# Editing a nanobody against an iron-sulfur cluster assembly protein

The target is an iron-sulfur cluster assembly protein from unclassified Candidatus Peregrinibacteria.

Target sequence: MSVYREDIIDLYKNPLNQREIQTPDIAHSGANVLCGDRVRIYLKLADNDDGKIVADASFNGEGCAISIAAASLLTEEIKGMKLEDVLGMNTESMLGILGLTLGPARIKCGVLCLETVQEGIRKVK

Starting nanobody, numbered sequentially: QVQLVESGGGLVQPGGSLRLSCAASGFTFSDYAMAWFRQAPGKEREGVSWLLKSGILATYVDSVKDRFTISRHNANNTVYLQMNMLKPEDTAIYYCAARKNPYGGLKEEGFDYWGQGTQVTVSS

This is the structural model for those sequences.
């Protein structure tokens, strides 16, 4: 599976959801020791008929184009998802969101944001 | 009742163009990523293109990139596939599919709803 390189560059230059949420229900930071990427994830939660859902999601961070694009896309895609479904996501989910095939060295860049979101959710529960 | 109804298929000469449409009803369209799959005679069904629910990122398999363009109009609950520079290898039944959660990756089993398909035939 491949993706246009232009689309990733565009998201790196103009990230979605790169902002702080004031009074978040979850705020958590993560880092990738291999490439020095850093991310802080903010979530606002709401209740619906099926339990808690992600009402809003945002991030701040520094890193390579893949890590920033991944954080932008992930924070947009998890809006409206149940927390249990977010916890069930994996590397394949992130590669699907990115639309990329990544080698072993780049996989950590692509999943840092997901791991950070999931760690943040686990600490609140 | 959920429905995905494809249209726009047909017979076209090599080098020609077709625009497929998929009309959706029975679910909140803006909450779903949309995709096109295809199945050629004697082959397994394969993903062709997909578009995140936000419409921001479109993904294409290598064999169709730069020739096919996926788009969506959330106001009319429709996803499109513009197919240009068509080749005989593009002959297949094309299916529209929808998924809400990115859970489970890019494979067919991750998609919640499927259309019945529309035939595209590229022949001289």
């Amino acid at each position: 599976m491949s993706v246009y390189r232009e689309d990733i560059i565009d998201l790196y230059k103009n990230p979605l959801n790169q902002r702080e949420i004031q009074t978040p229900d979850i705020a958590h930071s993560g880092a990738n020791v291999l490439c020095g990427d850093r991310v802080r994830i903010y979530l606002k939660l709401a209740d619906n008929d099926d339990g808690k859902i992600v009402a809003d999601a945002s991030f701040n961070g520094e890193g390579c184009a893949i890590s920033i694009a991944a954080a932008s896309l992930l924070t947009e895609e998890i809006k409206g998802m149940k927390l249990e479904d977010v916890l069930g996501m994996n590397t394949e989910s992130m590669l699907g969101i990115l639309g990329l095939t990544l080698g072993p060295a780049r996989i950590k860049c692509g999943v840092l944001c997901l791991e950070t979101v999931q760690e943040g959710i686990r600490k609140v529960k | 009742q959920v429905q995905l109804v494809e249209s726009g298929g047909g017979l076209v000469q090599p080098g020609g163009s077709l625009r497929l449409s998929c009309a959706a009803s029975g679910f909140t369209f803006s909450d779903y990523a949309m995709a096109w799959f295809r199945q050629a005679p004697g082959k397994e069904r394969e993903g062709v293109s997909w578009l995140l629910k936000s419409g921001i990122l479109a993904t294409y398999v290598d064999s169709v990139k730069d020739r096919f363009t996926i788009s969506r109009h959330n106001a009319n609950n429709t996803v499109y596939l513009q197919m240009n520079m068509l080749k005989p290898e593009d002959t297949a039944i094309y299916y529209c599919a929808a998924r809400k959660n990115p859970y489970g990756g890019l494979k067919e089993e991750g998609f919640d709803y499927w259309g019945q398909g529309t035939q595209v035939t590229v022949s001289s």

All structures and binding effects here are computed estimates that would need confirming by experiment.

## Trial 1: K53→P

The K53→P edit is predicted to leave the nanobody less able to bind. In the binder's CDR2 loop, K53 rests against target E77 and hydrogen-bonds to the backbone of E77 and K79. The variant's position is uncertain, but proline cannot donate such bonds and may distort the loop.

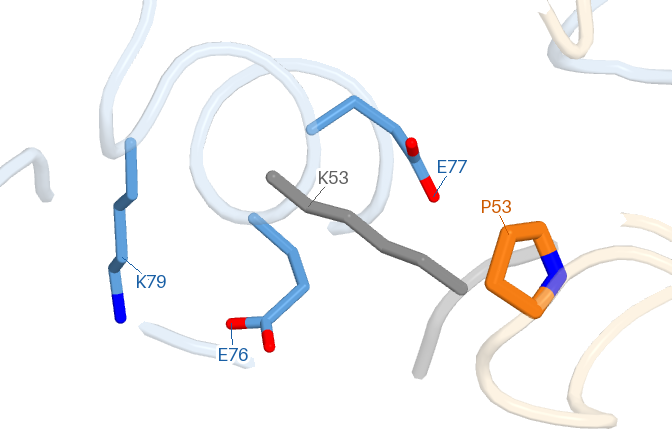
K53→P near target E76, E77 and K79, with the old side chain gray, the new one orange and target residues blue. Each close-up shows one of several predicted models, with close polar atoms joined by dashes; the discussion ignores those that don't recur across predictions.

## Trial 2: Y103→A + L106→D

With Y103→A + L106→D, the computed verdict is impaired binding. In CDR3, Y103 lies against target G88 and M89, and L106 against G96. No reliable new contacts emerge. Both edits remove nonpolar surface, so either could be responsible.

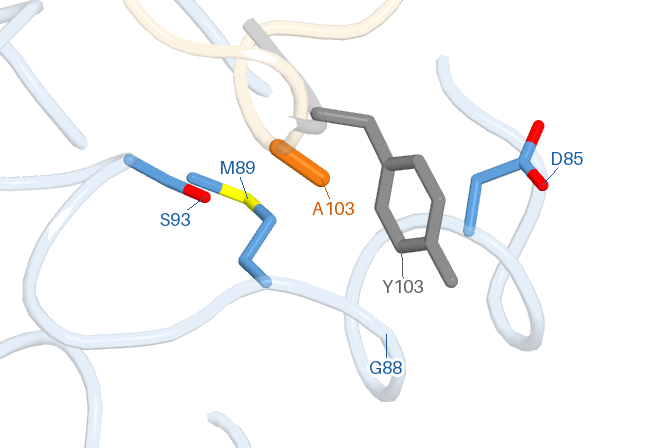
Y103→A near target D85, G88, M89 and S93.

## Trial 3: S54→A

The S54→A variant's predicted affinity is lower than that of the baseline, still the starting design. S54, in CDR2, sits against target E76. Alanine cannot be placed confidently, but losing a hydroxyl beside this acidic patch plausibly hurts.

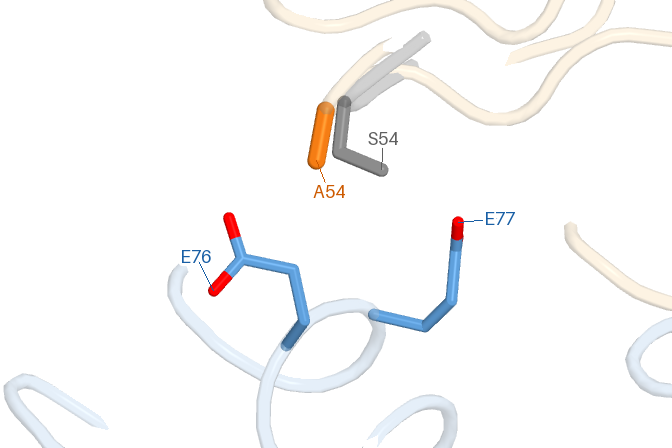
S54→A beside target E76 and E77.

## Trial 4: G105→R

Carrying G105→R, the binder is expected to bind less well than the baseline. This CDR3 glycine only grazes target E92. Arginine could in principle pair with that acid, but no dependable arrangement appears. Perhaps the loop needs glycine's flexibility.

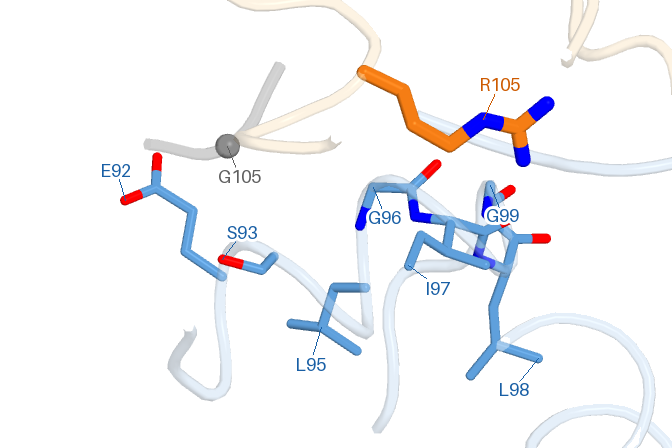
G105→R overlaid on the baseline pose, near target E92, S93 and G96.

## Trial 5: L52→N + Y103→H

The modelled grip of the L52→N + Y103→H variant loosens. L52, in CDR2, touches target E77 and I97, while Y103 covers G88 and M89. More polar replacements may suit I97 and M89 poorly, though their contacts are unresolved and their effects inseparable.

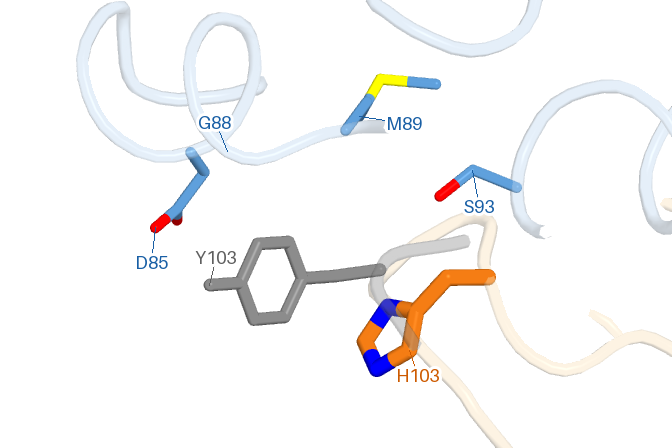
Y103→H overlaid on the baseline pose, near target G88 and M89.

## Trial 6: S54→N

S54→N is predicted to leave the binder less able to hold the target. Asparagine's placement is unclear, but it is polar, so polarity alone seems insufficient beside target E76. Since alanine also fares worse, the site may want both small size and a hydroxyl.

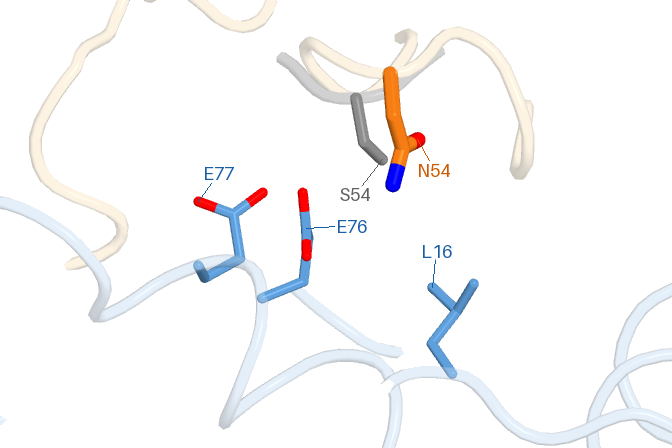
S54→N near target L16, E76 and E77.

## Trial 7: L57→Y

If L57→Y is introduced, the prediction is weaker binding. L57, in CDR2, nestles against target D7, L73 and L98. The variant yields no trustworthy geometry, but a broad, rigid ring may fit this spot poorly.

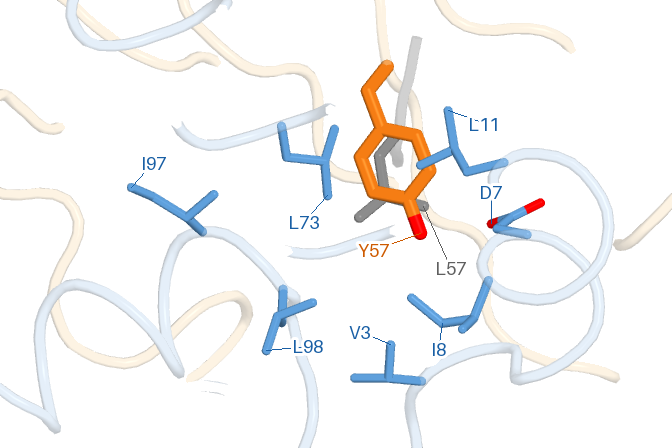
L57→Y near target D7, L73 and L98.

## Trial 8: L57→R

The L57→R variant's computed affinity is higher than the baseline's. Arginine keeps contact with target L73 and L98, adding a salt bridge to D7 and a hydrogen bond to the L98 backbone. Its greasy stem and charged tip seem to suit this mixed surface.

The binder also shifts: its W50 hydrogen-bonds to the target's G96 backbone, while its K65 approaches the like-charged target R5. This variant becomes the baseline.

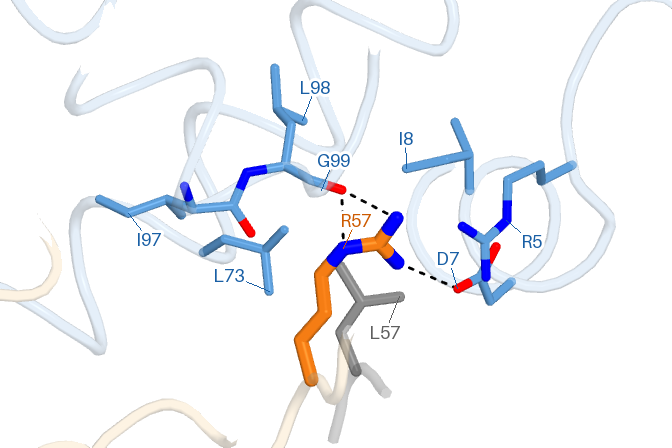
L57→R near target R5, D7, L73 and L98.

## Trial 9: R57→I + Y103→F

Carrying R57→I + Y103→F, the binder is greatly impaired in predicted binding. Isoleucine cannot reproduce arginine's salt bridge to target D7, and Y103, which now lies against target S93, loses its hydroxyl. The new contacts are uncertain, and neither edit can be blamed alone.

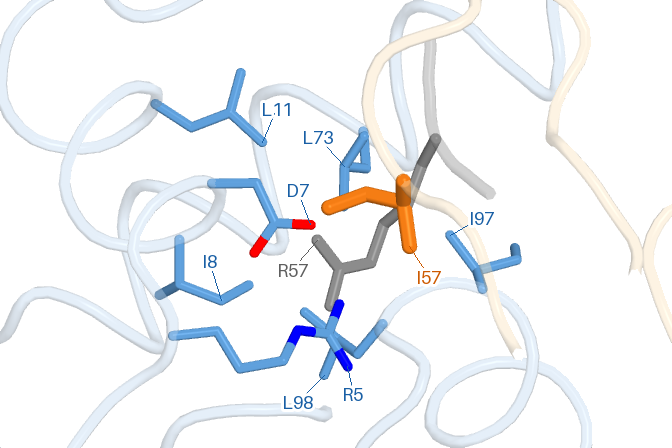
R57→I near target D7, L73 and L98.

## Trial 10: R57→L + N101→G

The predicted grip of the R57→L + N101→G variant loosens sharply. Leucine gives up arginine's polar bonds to target D7 and L98. N101, in CDR3, only brushes target M81, D85 and M89, but glycine might make the loop too mobile. Without a reliable model, both explanations stay open.

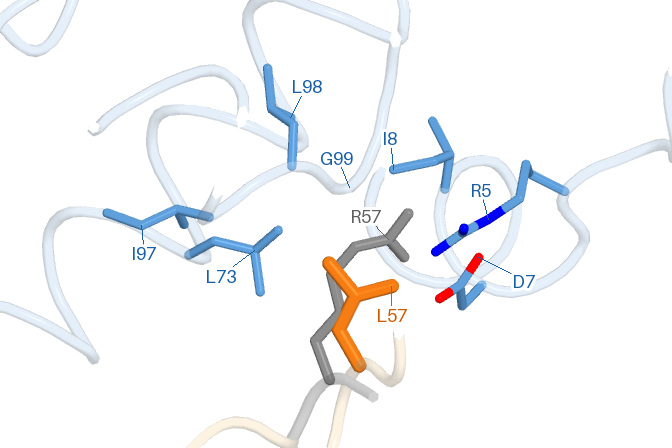
R57→L near target D7, L73 and L98.

## Trial 11: Y103→F + L106→R

Y103→F + L106→R is expected to leave the binder better able to bind. Where Y103 touches target S93, F103 settles against D85, G88 and M89. L106 has no consistent partner in the baseline, whereas R106 reaches target G96 and G99.

The binder shifts again, losing the W50 hydrogen bond, while its P102 gains packing and a backbone hydrogen bond with target S93. Better seating of CDR3 probably explains the gain, with credit going to the pair. Both edits join R57 in the baseline.

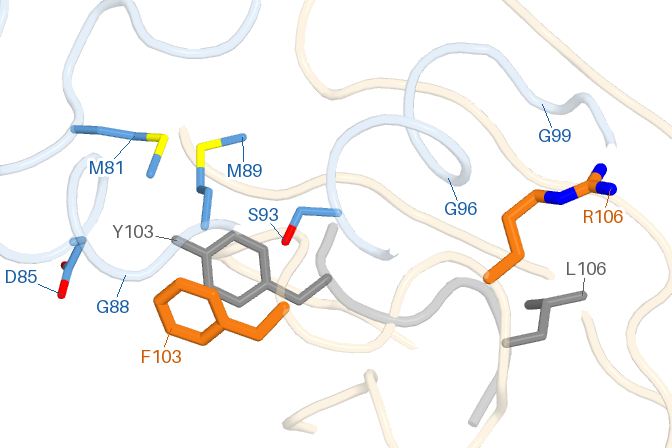
Y103→F + L106→R near target D85, G88, M89, G96 and G99.

## Trial 12: R57→L

With R57→L alone, the computed verdict is improved binding. Leucine rests against target D7, L73 and L98, giving up arginine's salt bridge, its hydrogen bond and a contact with target I8. These contacts do not explain the gain. Since trial 8 favors the opposite swap, the preference apparently depends on the CDR3 edits. The baseline returns to L57, keeping F103 and R106.

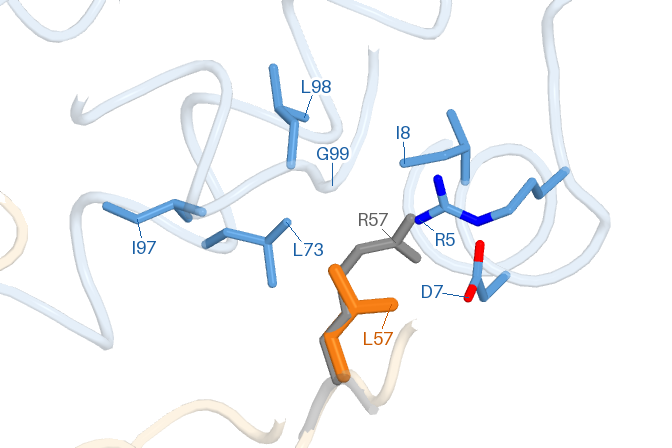
R57→L near target D7, I8, L73 and L98.

## Trial 13: L52→E + S54→I

The L52→E + S54→I variant's predicted affinity is far below the baseline's. L52 contacts target E77 and I97, while S54 touches E76 and now hydrogen-bonds to E77 through both backbone and side chain. The variant cannot be positioned reliably. Glutamate may be repelled by these acids, and isoleucine replaces a bonding hydroxyl with bulk.

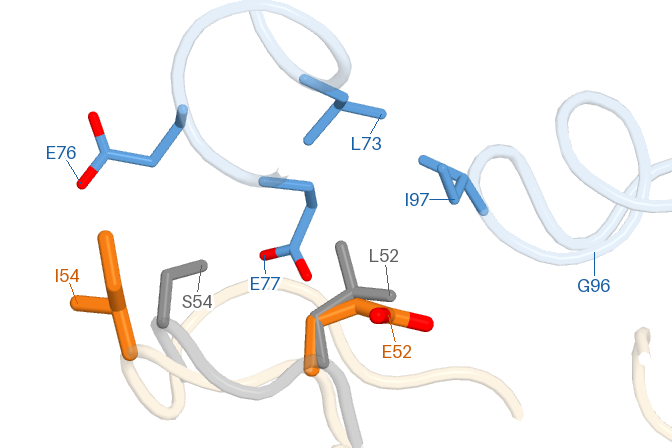
L52→E + S54→I overlaid on the baseline pose, near target E76, E77 and I97.

## Trial 14: G104→K

Carrying G104→K, the binder is modelled as binding far less well. G104, in CDR3, hardly reaches target E92, and lysine's contacts remain undetermined. As at position 105, losing glycine may cost more than a complementary charge can repay.

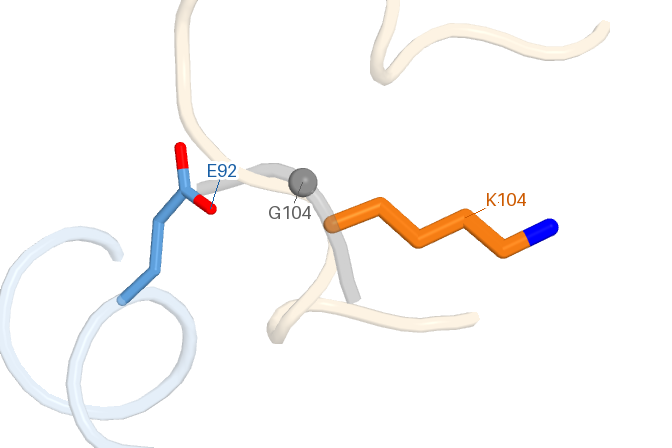
G104→K overlaid on the baseline pose, near target E92.

## Trial 15: I56→V + P102→F

The computed grip of the I56→V + P102→F variant loosens greatly. In CDR2, the shorter valine keeps target L16 and L73 but loses E76. In CDR3, phenylalanine retains proline's contacts with target S93 and I97, including the backbone hydrogen bond, but trades M81 and M89 for E77. Leaving the methionines is plausibly costly, though either edit could contribute.

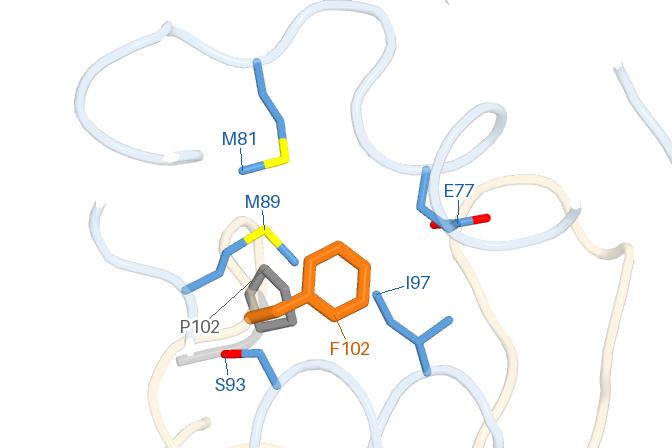
P102→F near target E77, M81, M89, S93 and I97.

## Trial 16: I56→P

I56→P is predicted to leave the binder much less able to bind. I56 spans target L16, L73 and E76. Proline has less reach and may bend CDR2, though the variant's structure is too uncertain to tell.

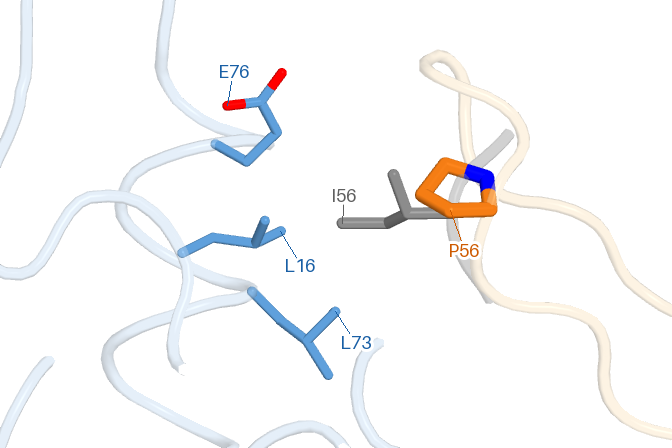
I56→P overlaid on the baseline pose, near target L16, L73 and E76.

## The final design: Y103→F + L106→R

The best design is the baseline from trial 12, which differs from the start only by Y103→F + L106→R. Its predicted binding is far better than the starting design's, and its interface is modelled with moderate confidence.

Final sequence: QVQLVESGGGLVQPGGSLRLSCAASGFTFSDYAMAWFRQAPGKEREGVSWLLKSGILATYVDSVKDRFTISRHNANNTVYLQMNMLKPEDTAIYYCAARKNPFGGRKEEGFDYWGQGTQVTVSS

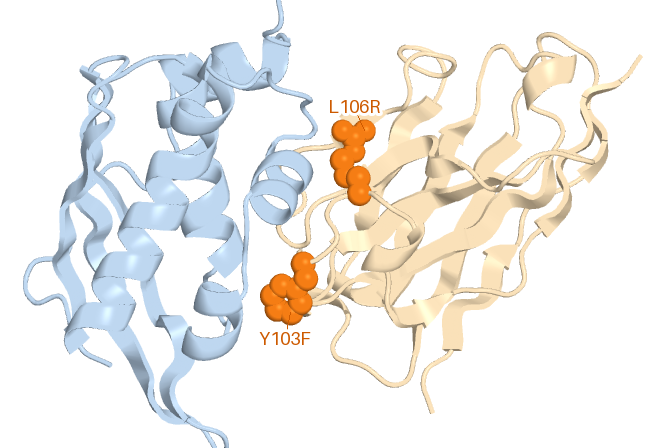
The final complex, with the target pale blue, the binder pale orange, and the changed side chains F103 and R106 as orange spheres.

## What this target wants

In CDR2, the predictions favor aliphatic side chains at binder positions 52, 56 and 57, against target L16, L73, I97 and L98. Between them, K53 and the small S54 supply hydrogen bonds around target E77. Position 57 depends on context: arginine is preferred with the original CDR3, and leucine with the edited one.

In CDR3, they favor P102 against target M81, M89, S93 and I97, together with the pairing of aromatic F103 beside M89 and long R106 along G96 and G99, where it hydrogen-bonds to the G99 backbone. The final model also shows binder N101 hydrogen-bonding to target D85, and binder K107 forming a salt bridge with target E92.

The predictions argue against proline at binder positions 53 or 56, tyrosine at 57, replacing S54, and swapping G104 or G105 for long, positive side chains. Polar replacements at 52, alanine or histidine at 103, and phenylalanine at 102 also look unpromising, though that evidence comes only from paired edits.